Researcher: The target is a cupin type-2 domain-containing protein from Actinomycetes: MQHVTDTVTVKAPAERFTGDVYLDPVETPAEPARLASALVRFTPGARTNWHSHLNGQTLYVTEGVGLVGTRDGKVVRVRAGQVVRCPAGEEHWHGATGTTLMAHVAMVVGADGTDGTTWLEPVTDEQYSAAGDGEG

The starting nanobody, numbered sequentially along its chain, is: QVQLQESGGGLVQAGGSLRLSCVASGREVSNLDIVWFRQAPGKERKFVAAIKRRFILSAESVKGRFTISRDNAKNTVHLQMNSLKPEDTAVYYCHSYLTEDDEDYWGKGTQVTVSS

Modelled complex:
């Protein structure tokens, strides 16, 4: 058993995120467990690029209000205490609304010493604004 | 519902300091998530700093220069702005989202102008 007492916050890379996003690692994948997890904090307007996960992704929202969108145009508005399950191979994005912060724990089952994530192009301002407008 | 009112803006030289206030009414500020935004002319509104029950977060551009704090006795959130730069010139707004109302509440804004 290891009590983790000091977590180092890392700013998410601009190649994979729009806006200011901060990551606190929770777990790195290792055999045989392969769990990858981080606490992710999005500032208003910040979001991931489009991406998919080899073995799916679960998001547990801990603070604020967020948006999760898929390629077919579906958008889900999520609040603290709520969960989103993204199936394996589904291309999606997630982030805060334009006016609220959002934080979630991201959980994925990794592969080959990685978290199994395929990162794609940024979510454009037009796509992001359309997602927020549909929520009202 | 809640009403928010900003004050403390003004004209200041680069390197100077200002302290903005956001006074809440209709709700206890200890139960609110308060976010400061700023908007320069012709630009989109941008996140500056937030104070929530469990944490404080600031935009990278103001980290180390701006400090957000809560004064429960006066039902007020403060934004202490130090080492001001001309690029900090904007209208500053305070904001709160209330989950039970599913509504955003905005102040009217306070102008900050930083001259070189």
């Amino acid at each position: 058993m290891q009590h983790v007492t000091d977590t180092v916050t890392v700013k998410a890379p601009a190649e994979r995120f729009t806006g200011d996003v901060y990551l606190d690692p929770v777990e790195t994948p290792a055999e045989p467990a392969r769990l990858a997890s981080a606490l992710v904090r999005f500032t208003p307007g910040a979001r991931t690029n489009w991406h998919s996960h080899l073995n799916g992704q679960t998001l547990y929202v801990t603070e604020g209000v967020g948006l999760v969108g898929t390629r077919d145009g579906k958008v889900v508005r999520v609040r603290a205490g709520q969960v989103v399950r993204c199936p394996a191979g589904e291309e999606h994005w997630h982030g805060a609304t334009g006016t609220t912060l959002m934080a979630h724990v991201a959980m994925v089952v990794g592969a080959d010493g990685t978290d199994g994530t395929t990162w794609l192009e940024p979510v454009t301002d037009e796509q992001y604004s359309a997602a927020g407008d549909g929520e009202g | 519902q809640v009403q928010l009112q900003e004050s403390g803006g003004g004209l200041v030289q680069a390197g100077g300091s200002l302290r903005l206030s956001c006074v809440a009414s209709g709700r206890e500020v200890s139960n609110l998530d308060i976010v400061w935004f700023r908007q320069a002319p012709g630009k989109e509104r941008k996140f500056v700093a937030a104070i929530k029950r469990r944490f404080i977060l600031s935009a990278e551009s103001v980290k180390g220069r701006f400090t957000i704090s809560r004064d429960n006795a006066k039902n007020t959130v403060h934004l202490q702005m130090n080492s001001l730069k001309p690029e900090d010139t904007a209208v500053y707004y305070c904001h709160s989202y209330l989950t039970e109302d599913d509504e955003d509440y905005w102040g009217k804004g306070t102008q900050v102008t930083v001259s070189s």

Modeller: All structures and outcomes here are computed predictions, not measurements.

Researcher: What does Ala59Ser/Asp102Gly do for the binder?

Modeller: The predicted effect is negative. In CDR3, glycine gives up Asp102's salt bridge to target Arg77, while CDR2 position 59 only grazes target Asp20 either way. Binder Arg54 also loses its bridge to target Glu63. Lost charge pairing is a plausible cause, though neither replacement is isolated.

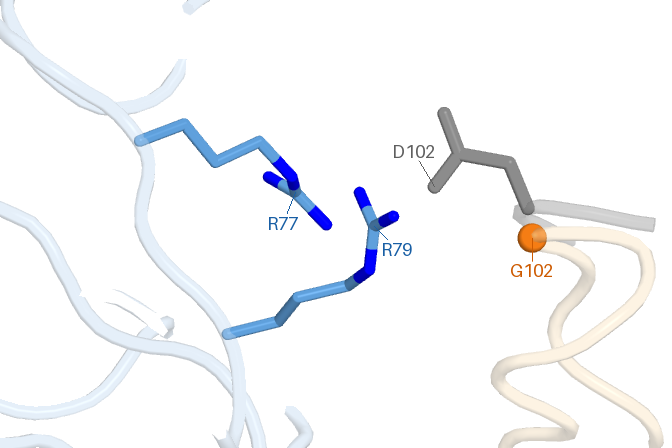
Asp102Gly beside target Arg77 and Arg79, with the old side chain gray, the new one orange and target residues blue. These views use one predicted model apiece and draw its polar contacts as dashes; the text goes by what most predictions agree on, which may be fewer bonds.

Researcher: And His95Val, in CDR3?

Modeller: The modelled interface deteriorates. Histidine rests against target Thr99 and hydrogen-bonds to its backbone. Valine, shorter and nonpolar, cannot make that bond and hardly reaches the threonine.

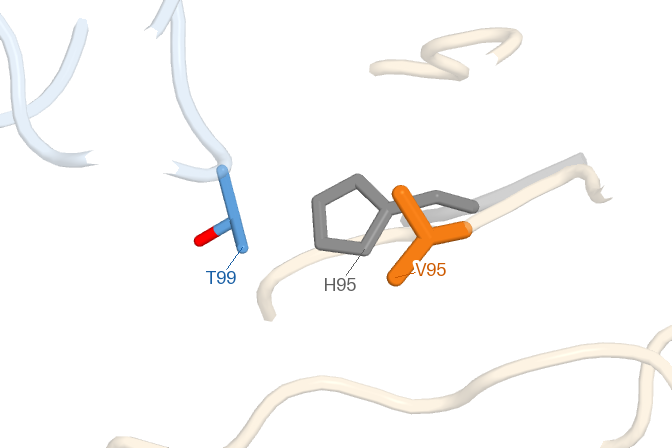
His95Val beside target Thr99.

Researcher: What about Thr99Tyr, in the binder's CDR3?

Modeller: It is expected to enhance affinity and becomes the reference. Threonine only brushes target Arg79. Tyrosine lies against target Gly64, Arg79 and Ala80, hydrogen-bonds to the Gly64 backbone, and bonds to Arg79 through its own backbone. The ring apparently covers surface that threonine leaves unused.

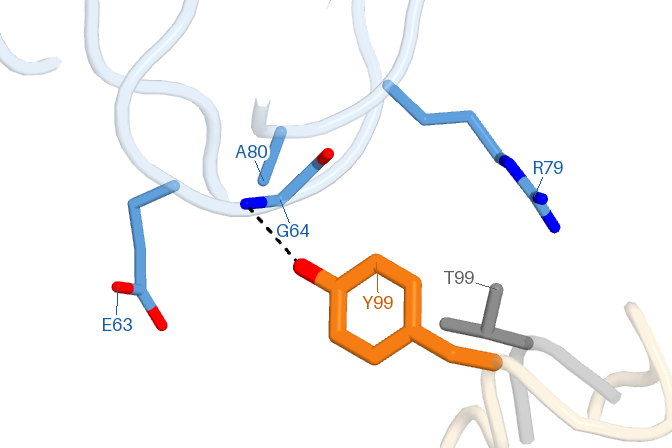
Binder Thr99Tyr with target Gly64, Arg79 and Ala80.

Researcher: How does Phe55Leu fare in CDR2?

Modeller: Its predicted effect is negative. Leucine trades the ring's contacts with target Glu63 and Leu101 for one with Arg41, and binder Tyr99 stops packing against target Arg79. The exchange seems not to pay.

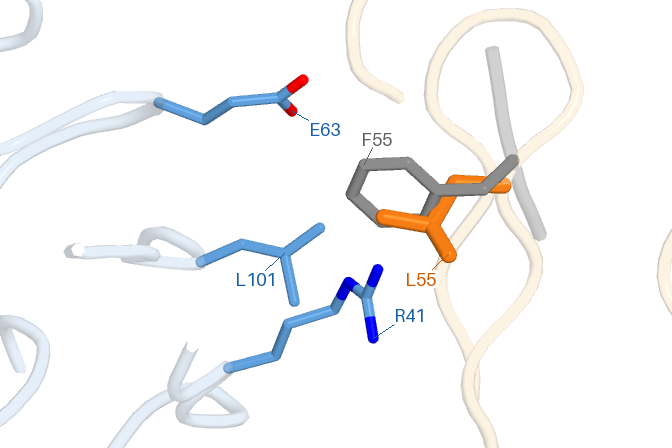
Phe55Leu with target Arg41, Glu63 and Leu101.

Researcher: What happens with Asp33His, in CDR1?

Modeller: The modelled interface deteriorates sharply. Histidine removes a negative charge near target Glu63, contacts target Thr100 and Leu101, and bonds to the latter's backbone. Yet despite further gains elsewhere, CDR3 suffers: Tyr97 and Asp102 lose their bonds to target Arg79, and Tyr99 leaves target Ala80. Those losses may outweigh the gains.

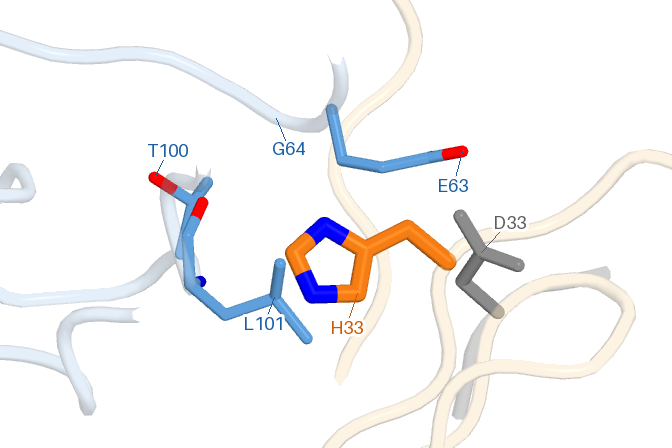
Asp33His with target Glu63, Thr100 and Leu101.

Researcher: And Arg54Asn, in CDR2?

Modeller: The prediction is essentially unchanged, so the reference stays. Asparagine loses the salt bridge to target Glu63, and binder Asp102 loses its bridge to target Arg79. The contacts do not explain why this costs so little.

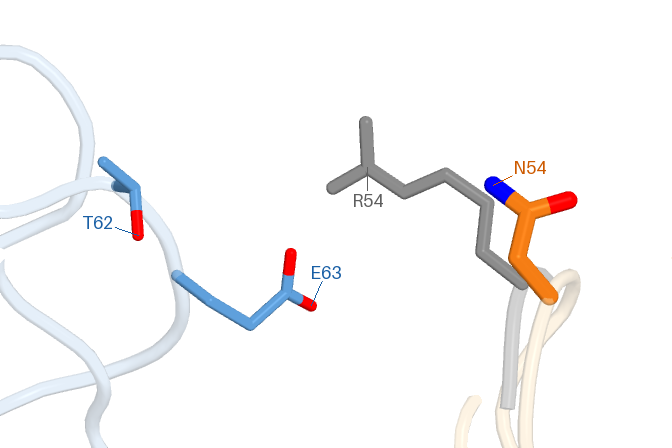
Arg54Asn near target Thr62 and Glu63.

Researcher: What comes of Lys52Arg/Tyr99Leu?

Modeller: This candidate is expected to reduce affinity. In CDR2, arginine keeps lysine's packing and salt bridge with target Glu63. Leucine still touches target Arg79 but loses tyrosine's hydrogen bonds and its contacts with target Gly64 and Ala80, making it the likelier cause.

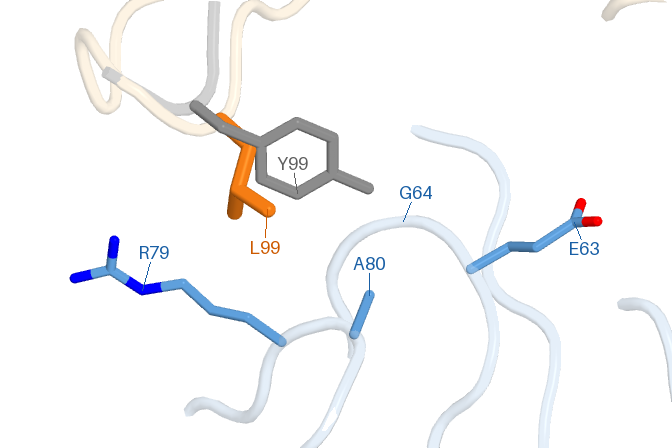
Tyr99Leu with target Gly64, Arg79 and Ala80.

Researcher: How about Tyr97Ser, in CDR3?

Modeller: The predicted effect is strongly negative. Tyrosine sits against target Val65 and Thr100 and hydrogen-bonds to Arg79. With serine, the binder cannot be placed reliably, suggesting that the large side chain helps anchor it.

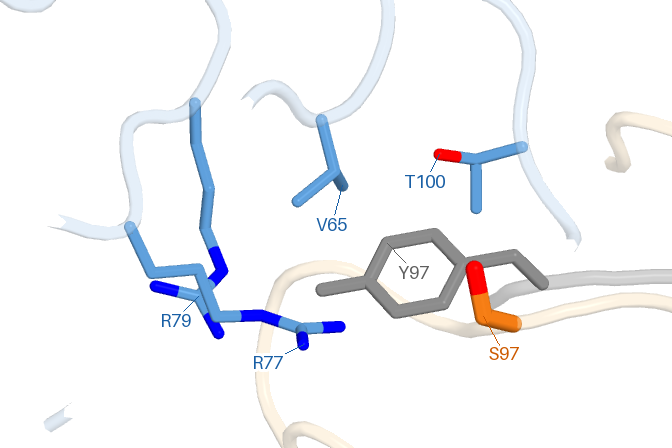
Tyr97Ser with target Val65, Arg79 and Thr100.

Researcher: And Tyr97Phe/Asp102Ala?

Modeller: The modelled interface deteriorates greatly, and no dependable binding arrangement emerges. The ring remains, but the hydroxyl that bonds to target Arg79 is gone, as is the carboxylate pairing with target Arg77 and Arg79. Either loss, or both, could be responsible.

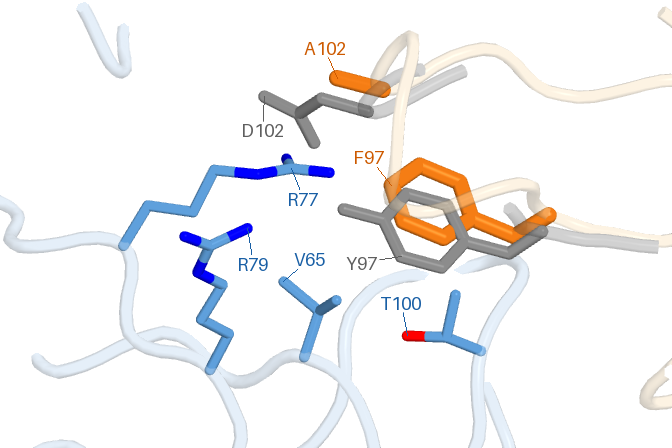
Tyr97Phe/Asp102Ala with target Val65, Arg77, Arg79 and Thr100.

Researcher: What does Leu57Trp do in CDR2?

Modeller: Its predicted effect is neutral, and it is not kept. Tryptophan retains target Thr43 and Leu101 and exchanges Tyr22 for Arg41, while binder Tyr99 loses target Ala80. The extra bulk seems merely to redistribute contacts.

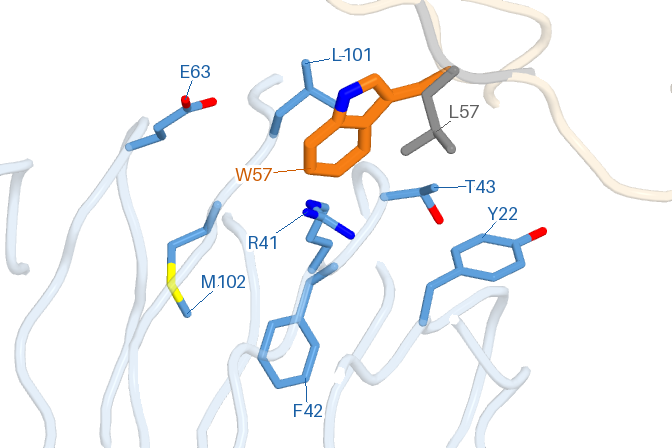
Leu57Trp with target Tyr22, Arg41, Thr43 and Leu101.

Researcher: What about Asp33Asn/Tyr99His?

Modeller: Expected affinity stays about level, and the reference holds. Asparagine removes the like charge near target Glu63 but makes little contact. Histidine loses target Gly64 yet keeps Arg79 and Ala80, adding a hydrogen bond to that arginine. It may substitute reasonably for tyrosine, or the replacements may offset each other.

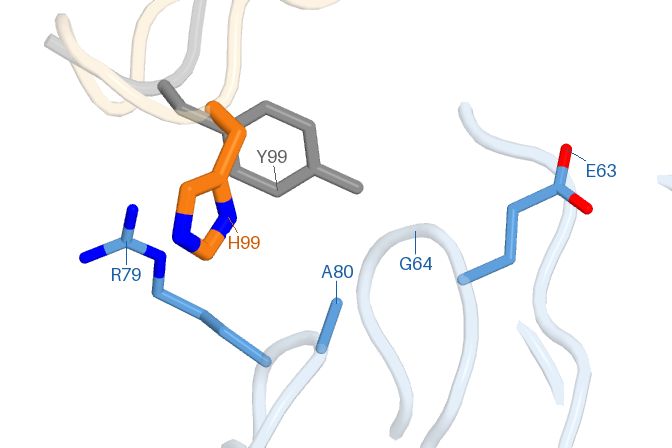
Tyr99His with target Gly64, Arg79 and Ala80.

Researcher: And Asp102Glu?

Modeller: It is expected to reduce affinity. Although equally charged, glutamate holds neither of aspartate's bridges to target Arg77 and Arg79, and binder Tyr97 and Tyr99 lose their hydrogen bonds to that same Arg79. Side-chain length appears to matter as well as charge.

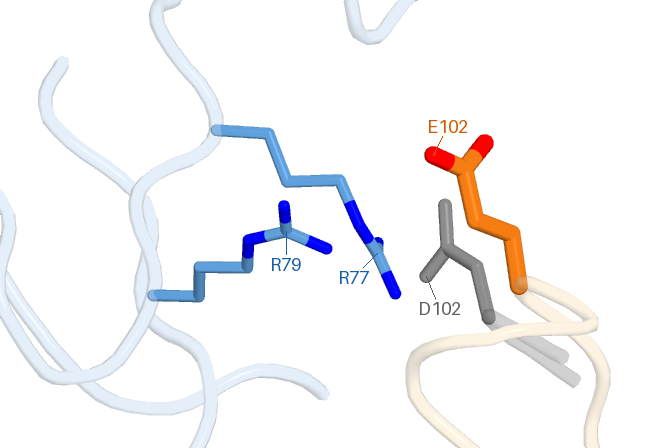
Asp102Glu beside target Arg77 and Arg79.

Researcher: How does Asp102Ser/Asp104Asn fare?

Modeller: A large negative effect is predicted, with the binder's placement left uncertain. In the reference, these CDR3 aspartates respectively pair with target Arg77 and Arg79 and hydrogen-bond to target Thr99. Neutralizing both probably weakens the loop's attraction to the arginines, but their shares cannot be separated.

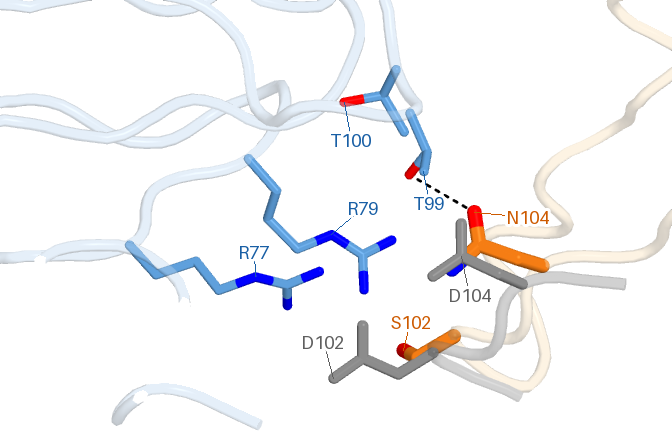
Asp102Ser/Asp104Asn with target Arg77, Arg79 and Thr99.

Researcher: What happens with Val35Leu/Leu57Tyr?

Modeller: The modelled interface improves, and both replacements join the reference. In CDR1, valine scarcely meets target Leu101, whereas the longer leucine reaches target Pro44. Tyrosine keeps target Thr43 and Leu101 but loses Tyr22. Binder Glu60 gains a salt bridge to target Lys11 while losing its bond to target Tyr22. Better nonpolar filling may help, though neither replacement can be credited alone.

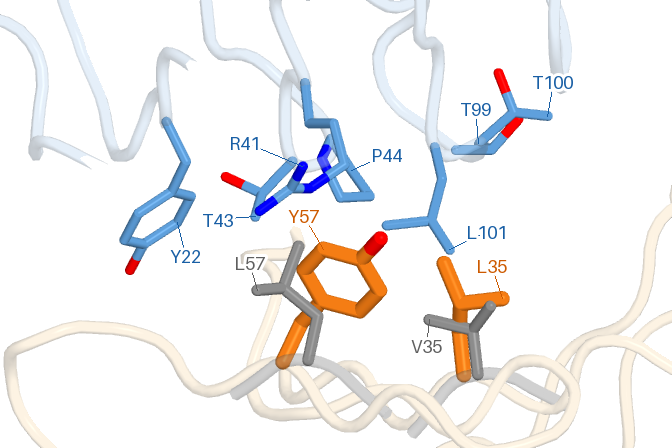
Val35Leu/Leu57Tyr with target Tyr22, Thr43, Pro44 and Leu101.

Researcher: And Lys52Gly?

Modeller: The predicted effect is strongly positive, making this the reference. Lysine lies against target Glu63 and Leu101; glycine hardly touches them, and binder Asp33 settles against both, despite sharing the glutamate's charge. Removing a long side chain may let the surfaces fit more closely, though the contacts alone do not explain so large a gain.

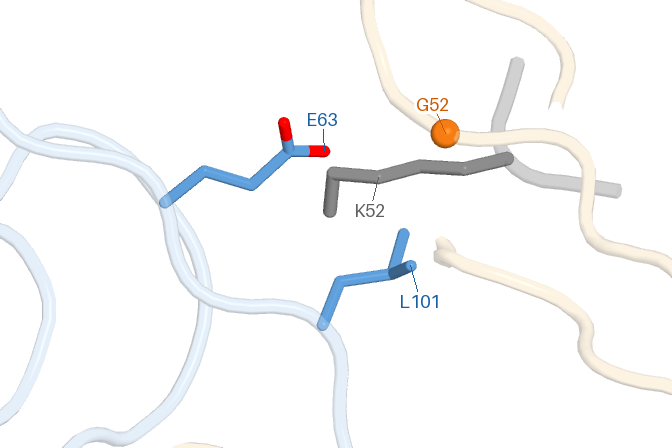
Lys52Gly beside target Glu63 and Leu101.

Researcher: What does Phe55Leu do on this reference?

Modeller: The modelled interface is about as good as before, so phenylalanine stays. Both residues contact target Leu39 and Arg41, and leucine adds packing and a backbone hydrogen bond to target Glu63. Its CDR2 neighbours gain hydrogen bonds, while binder Ala50 loses target Leu101. Given the earlier negative result, this replacement's cost seems to depend on its surroundings.

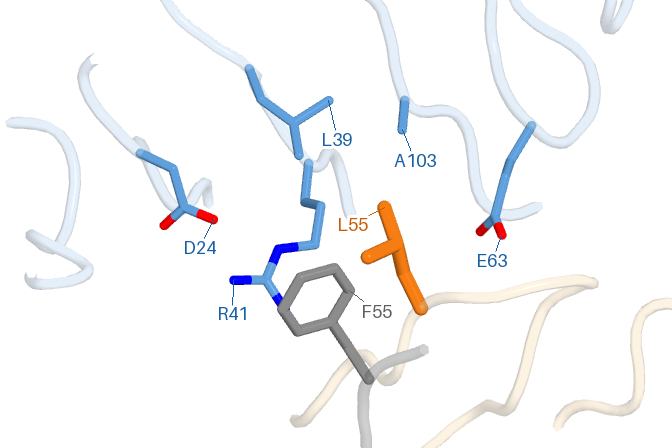
Phe55Leu with target Leu39, Arg41 and Glu63.

Researcher: How about Gly52Ser/Tyr57Ala?

Modeller: The pair is expected to reduce affinity. Serine gains a hydrogen bond to target Glu63, but alanine gives up tyrosine's packing across target Tyr22, Arg41, Thr43 and Leu101, along with its bond to Arg41. Binder Asp33 and Leu35 also lose target Leu101. Lost packing probably dominates.

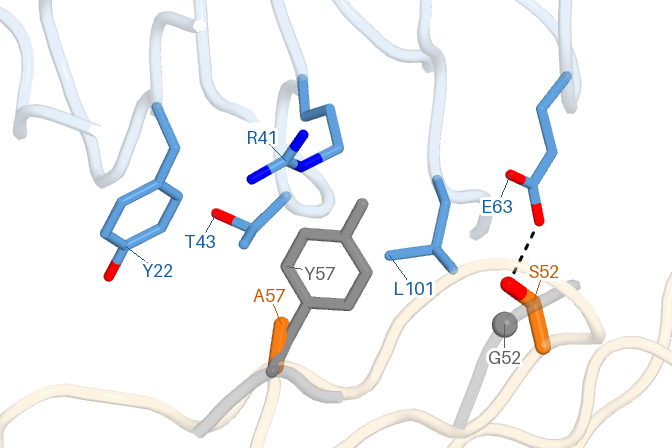
Gly52Ser/Tyr57Ala with target Tyr22, Arg41, Thr43, Glu63 and Leu101.

Researcher: And Arg54Val/Tyr57Phe?

Modeller: The modelled interface deteriorates severely. Phenylalanine preserves tyrosine's packing but lacks its hydrogen bond to target Arg41. Arg54 only skims target Leu39, whereas valine presses against target Glu63, which loses its packing with binder Asp33 and Arg53. The missing hydroxyl, a shifted CDR2, or both could account for it.

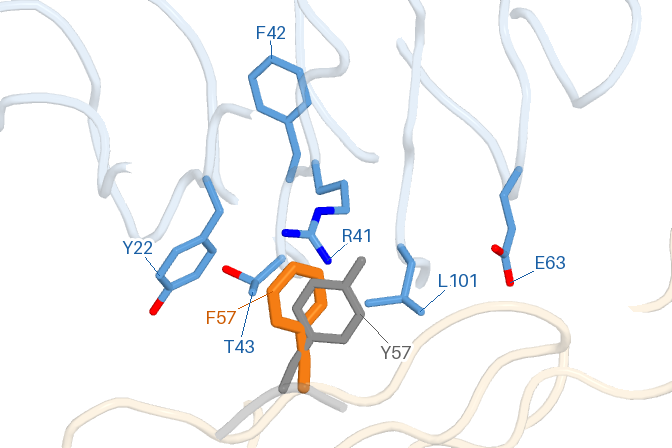
Tyr57Phe with target Tyr22, Arg41, Thr43 and Leu101.

Researcher: Which candidate is best overall?

Modeller: The one carrying Val35Leu/Lys52Gly/Leu57Tyr/Thr99Tyr. Its interface is confidently predicted and greatly improved over the start. Its sequence is: QVQLQESGGGLVQAGGSLRLSCVASGREVSNLDILWFRQAPGKERKFVAAIGRRFIYSAESVKGRFTISRDNAKNTVHLQMNSLKPEDTAVYYCHSYLYEDDEDYWGKGTQVTVSS

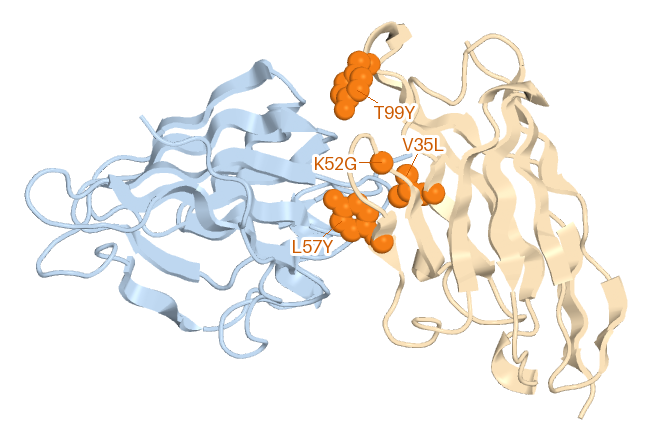
The final complex, with the target pale blue, the binder pale orange and side chains that differ from the start as orange spheres.

Researcher: What does this target want from a binder?

Modeller: The predictions favor a CDR3 fitted around target Arg77 and Arg79: a short acid at binder position 102, tyrosine at 97, and a hydrogen-bonding ring at 99. Binder His95 and Asp104 supply hydrogen bonds to target Thr99.

Around target Thr43, Pro44 and Leu101, they favor nonpolar packing, with binder Leu35 and Tyr57 together and the tyrosine also bonding to target Arg41. Framework Phe37, Phe47 and Trp106 add packing here and at target Thr99, though no candidate varies them. Binder position 52 does best as glycine, and with that in place, position 55 accepts phenylalanine or leucine.

They argue against shrinking binder residues 95 or 97, lengthening Asp102, or placing histidine at 33. Combinations that neutralize Asp102 or strip Tyr57 of its ring or hydroxyl also fare poorly, and new contacts seem not to be worth gaining at the expense of the CDR3 network around target Arg79.